Researcher: The target is a tail terminator from Bacillales, possibly just one domain of it: MLTQHITDALASRLNSSFPGILLISREDAVPIPEPPYFQTELELAEFEPISQRRYAARFRFRIFYKPAAGQPVAGIMDEMLESLTELEVEGRPCRAAAVAWERPEREGAAAEEEYFSAEYVIQVSSDSAESVPKMQTLQQGGGLK

The starting design is a 73-residue minibinder: SAARVAERVYRQYLSMLENRLGKPNSRERFAIWEAWFREVAAGASPEERRRLTRLFRRLRRAWRRARRELEAQ

Computed backbone of the complex, before any changes:
């Protein structure tokens, strides 16, 4: 549910900012289109308790851009920096905790797999989704109140 | 689901072709997309299959038009 909402928000933002560039997920079995296109990947989804009834959900995406023949990637990466600073998740703004153009080094390789990294953190009430082992129940049974 | 993924991708591509944005798939690549449609439709519910079939027929028509325009240049 939450993962799908943030993924949809990312897709919506990319579609509105780059309407001529097809977006596919690397996690889905989608046949490769003609360039240009984006491929997205959810690299990380973590859930960390903040308090008794709230947790922080952290999502990190990789966005790969496959340019049309002869087109550079730098301009699109700069535009993504501005576009992905904030998403609209279920009608509310969600500001990026981190955005970065990643250029992994590969010795001798002509093809570098560059991507844009975008990370978002959402605070969520545990009432809405979470079933986690209750270490906090043991703490409360220990007389803290 | 696979049908929901395919529908999302095909609607996006159809919109691009209808607005003359981006480059249409080559004939070879579109054949792969058509095979994908058949595979996904075979595993879909009857309602999803009907919806996906209507969508793919629209997509194929738009793709054929885009190919004609590209090849006439």

How does it sit?

Modeller: Every structure and outcome here is a computed prediction, untested by experiment. The binder's first helix lies against target G20 to L23, D28 and V30. Its second helix meets target A29 to E34, and the connecting loop touches target P19 and E34.

Researcher: The first round is R29K. Binder R29 lies along target I32, P33 and E34, with a hydrogen bond to the I32 backbone and a salt bridge to E34. Does affinity improve?

Modeller: No, predicted affinity drops. Lysine still touches target P33 and E34 and bonds to the P33 backbone, but loses I32 and the salt bridge. Its slim tip may cover this stretch less well than arginine's broad, flat one.

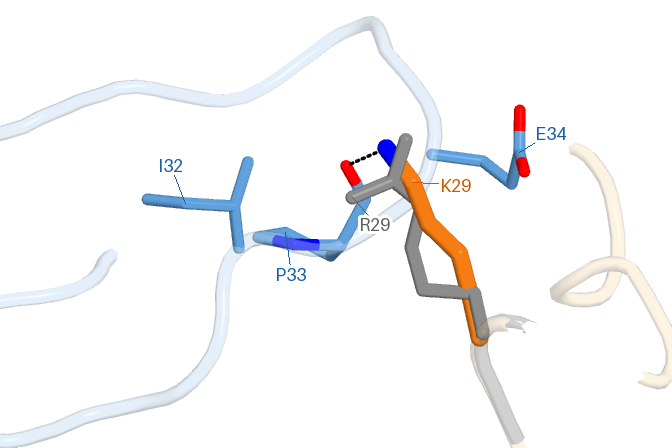
R29K beside target I32, P33 and E34, with the old side chain gray, the new one orange and target residues blue. Dashes in these pictures mark polar contacts in a single prediction; the discussion ignores those that don't recur across predictions.

Researcher: If that same arginine becomes valine, R29V, does the binder lose grip?

Modeller: Yes, its predicted grip loosens greatly, and no reliable pose emerges. In this setting, a short side chain may leave too little against the target loop.

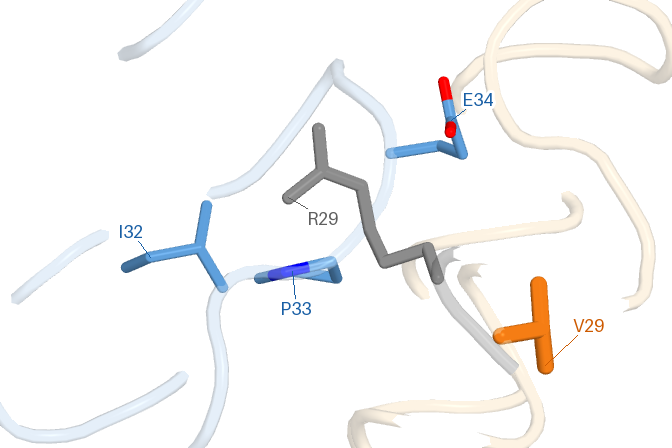
R29V laid onto the earlier pose, near target I32, P33 and E34.

Researcher: Binder Q12 rests on target L22 and L23 and bonds to the L23 backbone, while S26 bonds to target E34. How do Q12E and S26P together alter recognition?

Modeller: Predicted recognition worsens sharply, leaving the placement uncertain. Glutamate lacks glutamine's hydrogen-bond donor, and proline lacks serine's hydroxyl and backbone NH, so either could be responsible.

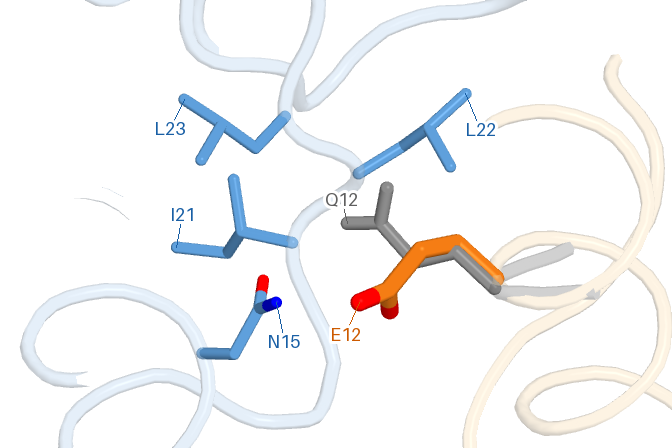
Q12E laid onto the earlier pose, near target N15, I21, L22 and L23.

Researcher: Binder Y13 only grazes target L22, and G22 grazes target G20. Does Y13R with G22F favour binding or disfavour it?

Modeller: The prediction strongly disfavours it and gives no dependable arrangement. Such faint original contacts don't explain a loss this large.

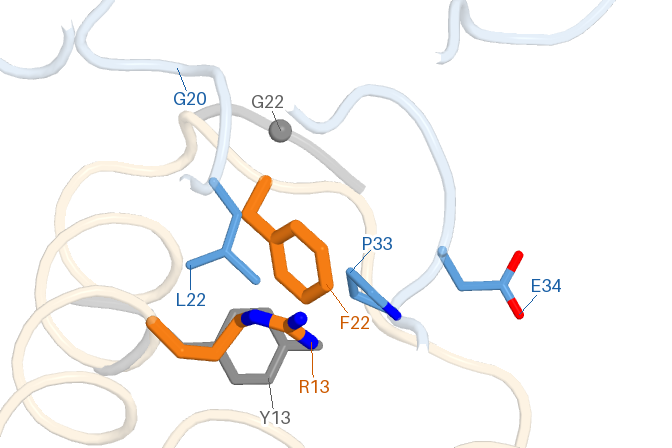
G22F and Y13R laid onto the earlier pose, near target G20, L22, P33 and E34.

Researcher: Next, G22Q changes that glycine, and I32A shortens a binder residue resting on target P31. Does this bind more poorly, as my colleague thinks?

Modeller: No, it is predicted to bind more strongly and becomes the running best. Q22 bonds to the backbone of target G20 and P36 and leans on P36, while A32 only brushes P31. The new bonds plausibly help, though neither replacement is tested alone.

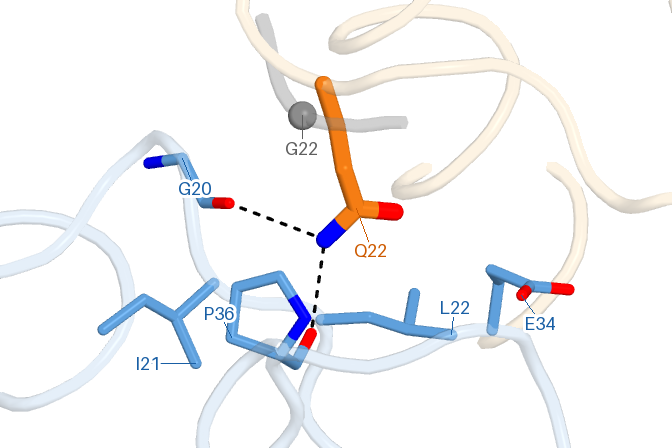
G22Q with target G20, I21, L22, E34 and P36.

Researcher: Binder R8 now forms a salt bridge with target D8, and L21 touches target P19 and G20. Do R8F, Y13K, L21N and Q22L, replacing these along with Y13 and the new glutamine, improve affinity?

Modeller: No, predicted affinity falls steeply, with no trustworthy pose. Phenylalanine cannot keep the salt bridge, nor leucine the glutamine's side-chain bonding, but the four effects cannot be separated.

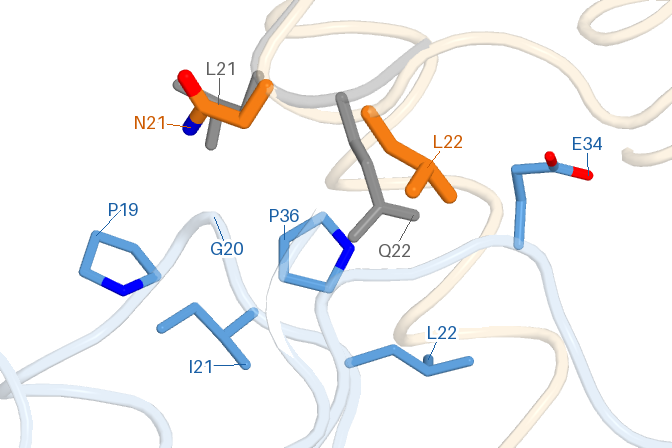
Q22L and L21N laid onto the earlier pose, near target P19 to L22, E34 and P36.

Researcher: Binder R27, early in the second helix, has no lasting target contact. Would R27P lose grip?

Modeller: No, the predicted grip stays about the same, so the running best stands. Proline also stays clear of the target, and a helix's first turn often tolerates it.

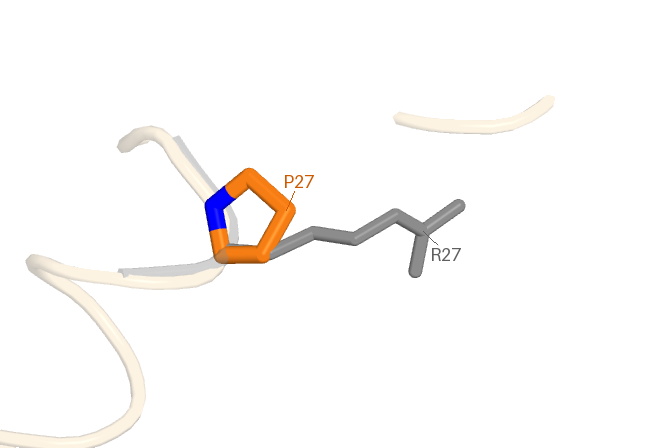
R27P, with no target residue close enough to draw.

Researcher: How do Q12D and L21F alter recognition? They replace the binder's glutamine on target L22 and L23 and its leucine on P19 and G20.

Modeller: Predicted recognition worsens. F21 keeps the leucine's partners, but D12 merely grazes target N15 and L22 and loses the L23 bond. That points to the shorter aspartate, without isolating it.

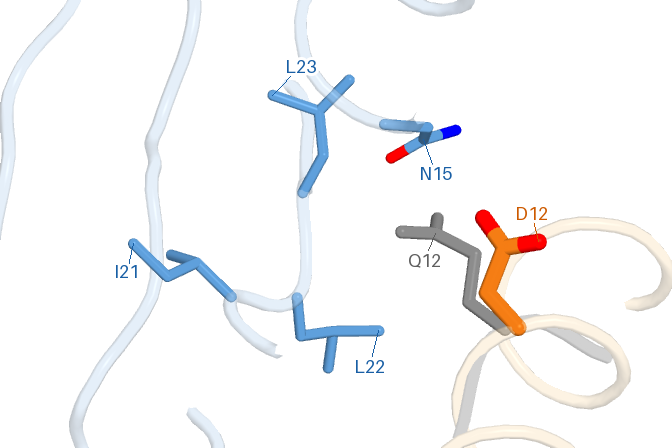
Q12D with target N15, I21, L22 and L23.

Researcher: Binder R8 pairs with target D8, and S26 now only brushes target E34. Does R8A with S26E favour binding?

Modeller: It disfavours predicted binding. The salt bridge goes, and although E26 bonds to target E34 through its backbone, two negative charges now sit close together. Binder Q22, N25 and W33 also each lose a bond to the target backbone. Both charge changes may contribute.

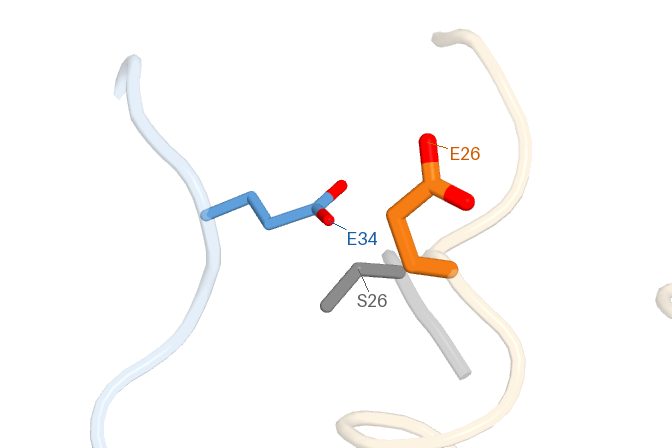
S26E beside target E34.

Researcher: Binder V5 sits against target D28. Is my colleague right that V5H binds more poorly?

Modeller: Yes, far more poorly in the prediction. Histidine touches target S25 and D28 and bonds to D28, and binder Q12 gains a bond to target N15. However, binder V9 and Q12 lose their packing on target V30 and L23. The larger ring may nudge the first helix out of place.

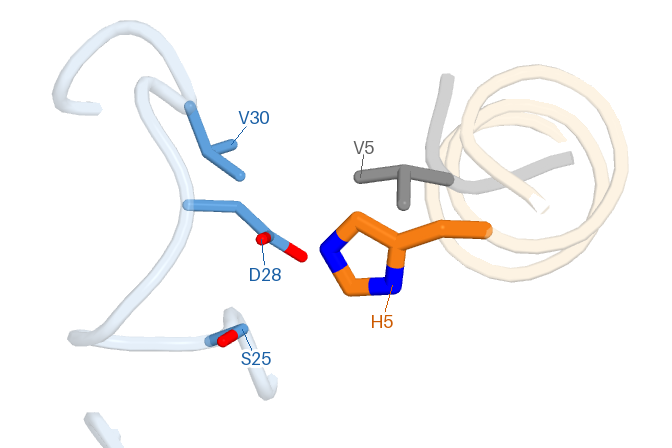
V5H with target S25, D28 and V30.

Researcher: Binder M16 covers target G20 to L22, and Q22 bonds to G20 and P36. W33 contacts target L22, P31 and P33, and W36 contacts V30 and P31, each also bonding to the backbone. Do M16Y, Q22D, W33L and W36D improve affinity?

Modeller: No, predicted affinity drops heavily and the pose is unresolved. Removing two broad rings from a nonpolar patch is a likely cause, but no single replacement can be blamed.

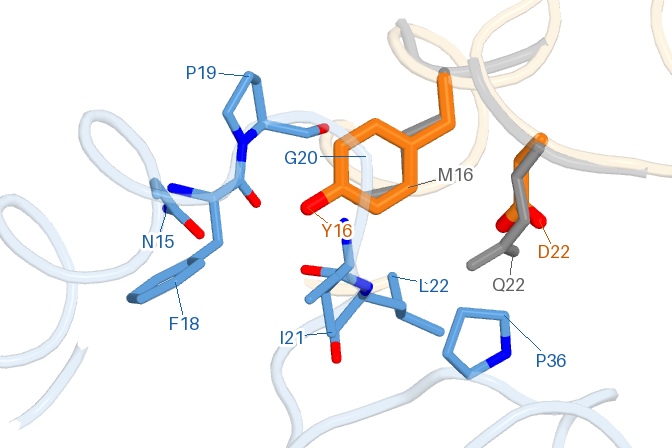
M16Y and Q22D laid onto the earlier pose, near target N15, F18 to L22 and P36.

Researcher: Binder R29 still spans target I32 to E34, with its backbone bond and salt bridge. Would R29Y lose grip?

Modeller: No, its predicted grip tightens, making it the running best. Tyrosine lies on target P33 and E34, and binder V9 gains target L22. Arginine's polar links disappear, as does one bond each from binder Q22, N25 and W33. An aromatic face probably suits the proline, and the salt bridge appears dispensable.

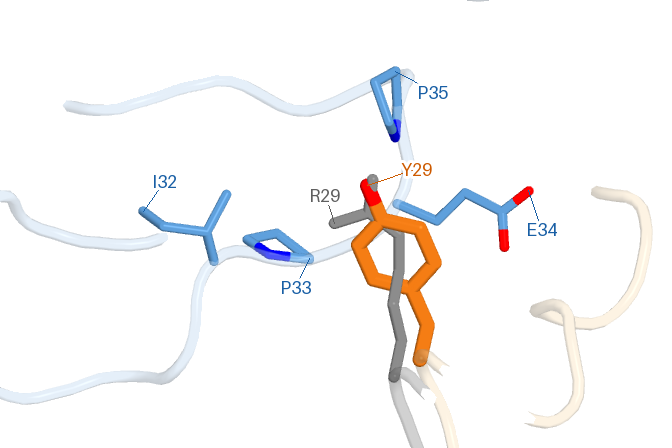
R29Y with target I32, P33, E34 and P35.

Researcher: Binder M16 covers target G20 to L22, K23 has no stable contact, N25 grazes target E34, and Y29 rests on P33 and E34. How do M16Y, K23P, N25Q and Y29V alter recognition?

Modeller: Predicted recognition improves, and all four carry forward. Y16 extends its coverage to target P19. Q25 lies on target P33 and E34 and bonds to the E34 backbone, V29 keeps only E34, and P23 stays clear. Binder Y13 and Q22 settle onto target L22 and A32 onto P31, while V9 loses packing and L21 leaves G20.

Valine at 29 fared badly earlier, so context matters. Perhaps Q25 now covers target P33 in its place, though the credit belongs to the set.

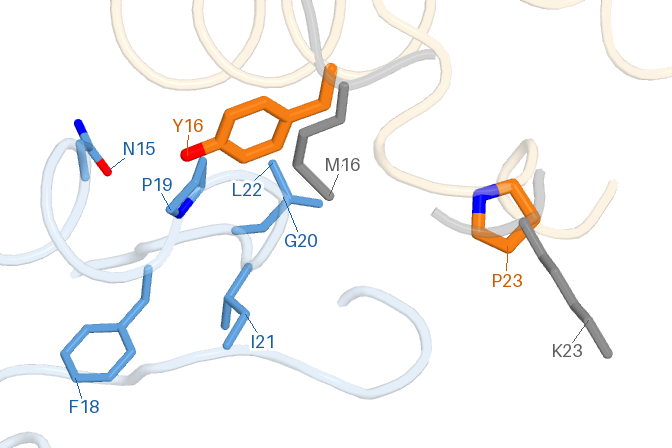
M16Y and K23P with target N15 and F18 to L22.

Researcher: Binder V9 now grazes target I24 and V30, Y10 has no regular partner, Q22 holds target G20 and L22, and Q25 holds P33 and E34. Do V9I, Y10L, Q22G and Q25M favour binding?

Modeller: They disfavour it in the prediction. I9 rests on target V30 and L10 stays clear, but G22 loses contact and M25 only skims E34. Binder Y16 and Q12 also lose some packing. Losing both glutamines' bonds probably outweighs the gains.

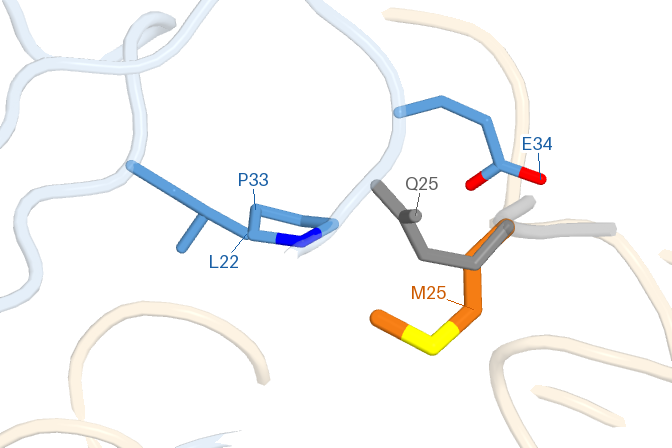
Q25M with target L22, P33 and E34.

Researcher: Neither binder Y10 nor T53, in the third helix, steadily touches the target. Does Y10F with T53V bind more poorly, as my colleague thinks?

Modeller: No, predicted binding is comparable, and the pair is not kept. Both new side chains remain off the interface.

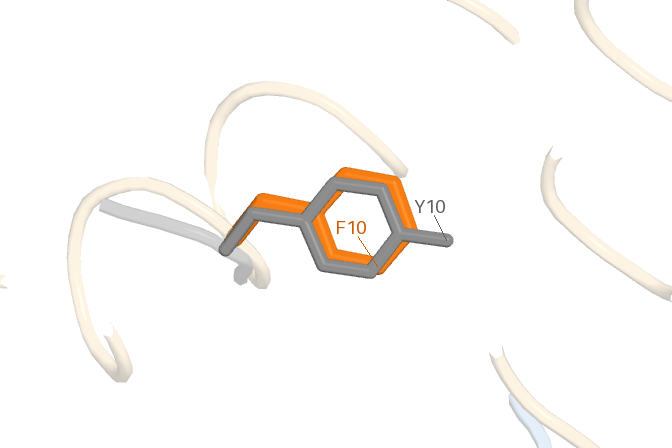
Y10F, with no target residue near enough to show.

Researcher: Does Y10F alone, at that same uninvolved position, improve affinity?

Modeller: No, predicted affinity is steady and the running best stays. F10 remains clear of the target. Binder Y16 gains a bond to target N15 and V29 reaches P33, without evident benefit.

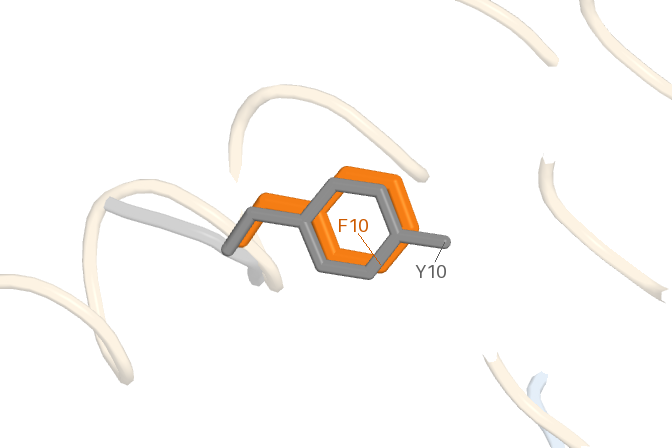
Y10F alone, with no target residue in range.

Researcher: Binder L70, in the third helix, also lacks steady target contact. Would L70E lose grip?

Modeller: No, its modelled grip is about the same, and it is not adopted. The new charge stays off the interface, which probably explains why.

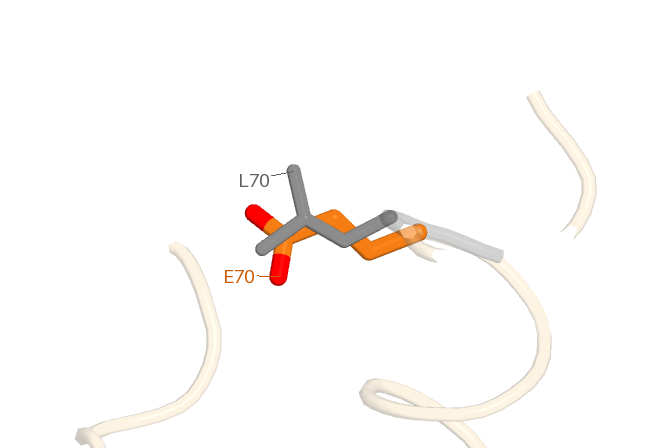
L70E, with no target residue nearby to draw.

Researcher: Binder V5 touches target D28, Y13 touches L22, L21 touches P19, and A32 touches P31. How do V5T, Y13F, L21R and A32G alter recognition?

Modeller: Predicted recognition worsens greatly. The first three keep their partners, with R21 adding target G20, but G32 hardly reaches P31. Binder W33 loses its bond to target P31 while gaining V30, and Q22 regains its P36 bond. Glycine may loosen the second helix, but these contacts don't fully explain the drop.

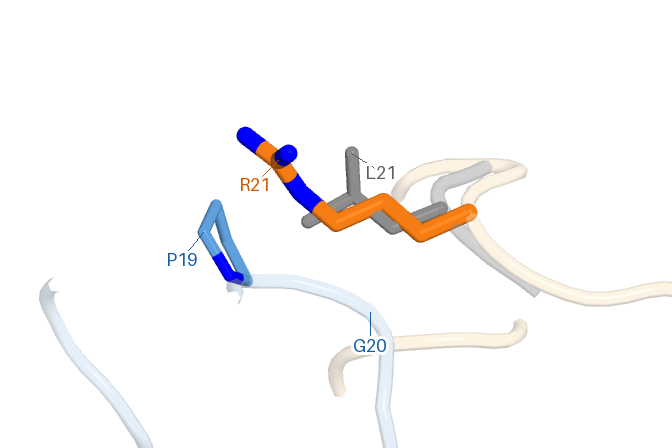
L21R with target P19 and G20.

Researcher: Which design is best overall?

Modeller: The one from round thirteen, which differs from the start by M16Y, G22Q, K23P, N25Q, R29V and I32A. Its interface is confidently modelled and its predicted binding is far better than the start's: SAARVAERVYRQYLSYLENRLQPPQSREVFAAWEAWFREVAAGASPEERRRLTRLFRRLRRAWRRARRELEAQ

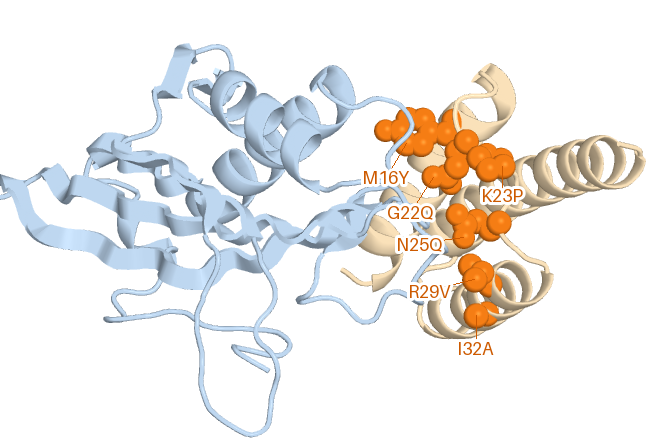
The whole final complex, with the target pale blue, the binder pale orange and side chains that differ from the start as orange spheres.

Researcher: What does this target want from a binder?

Modeller: The predictions favour broad rings on its nonpolar loops: binder Y16 over target P19 to L22, and W33 and W36 around P31, supported by Y13 on L22 and L21 on P19. They also favour neutral hydrogen bonds to its backbone, from binder Q12 to target L23, Q22 to G20 and Q25 to E34. Much of this evidence comes from grouped replacements.

Binder position 5 does better with compact valine than histidine. Position 29 prefers tyrosine to arginine, and accepts valine only alongside other changes. Binder positions 10, 27, 53 and 70 tolerate the replacements tried.

The predictions argue for avoiding acids at binder 12 or at 26 beside target E34, glycine at 32, and loss of the two interface tryptophans, though each appears only in combination.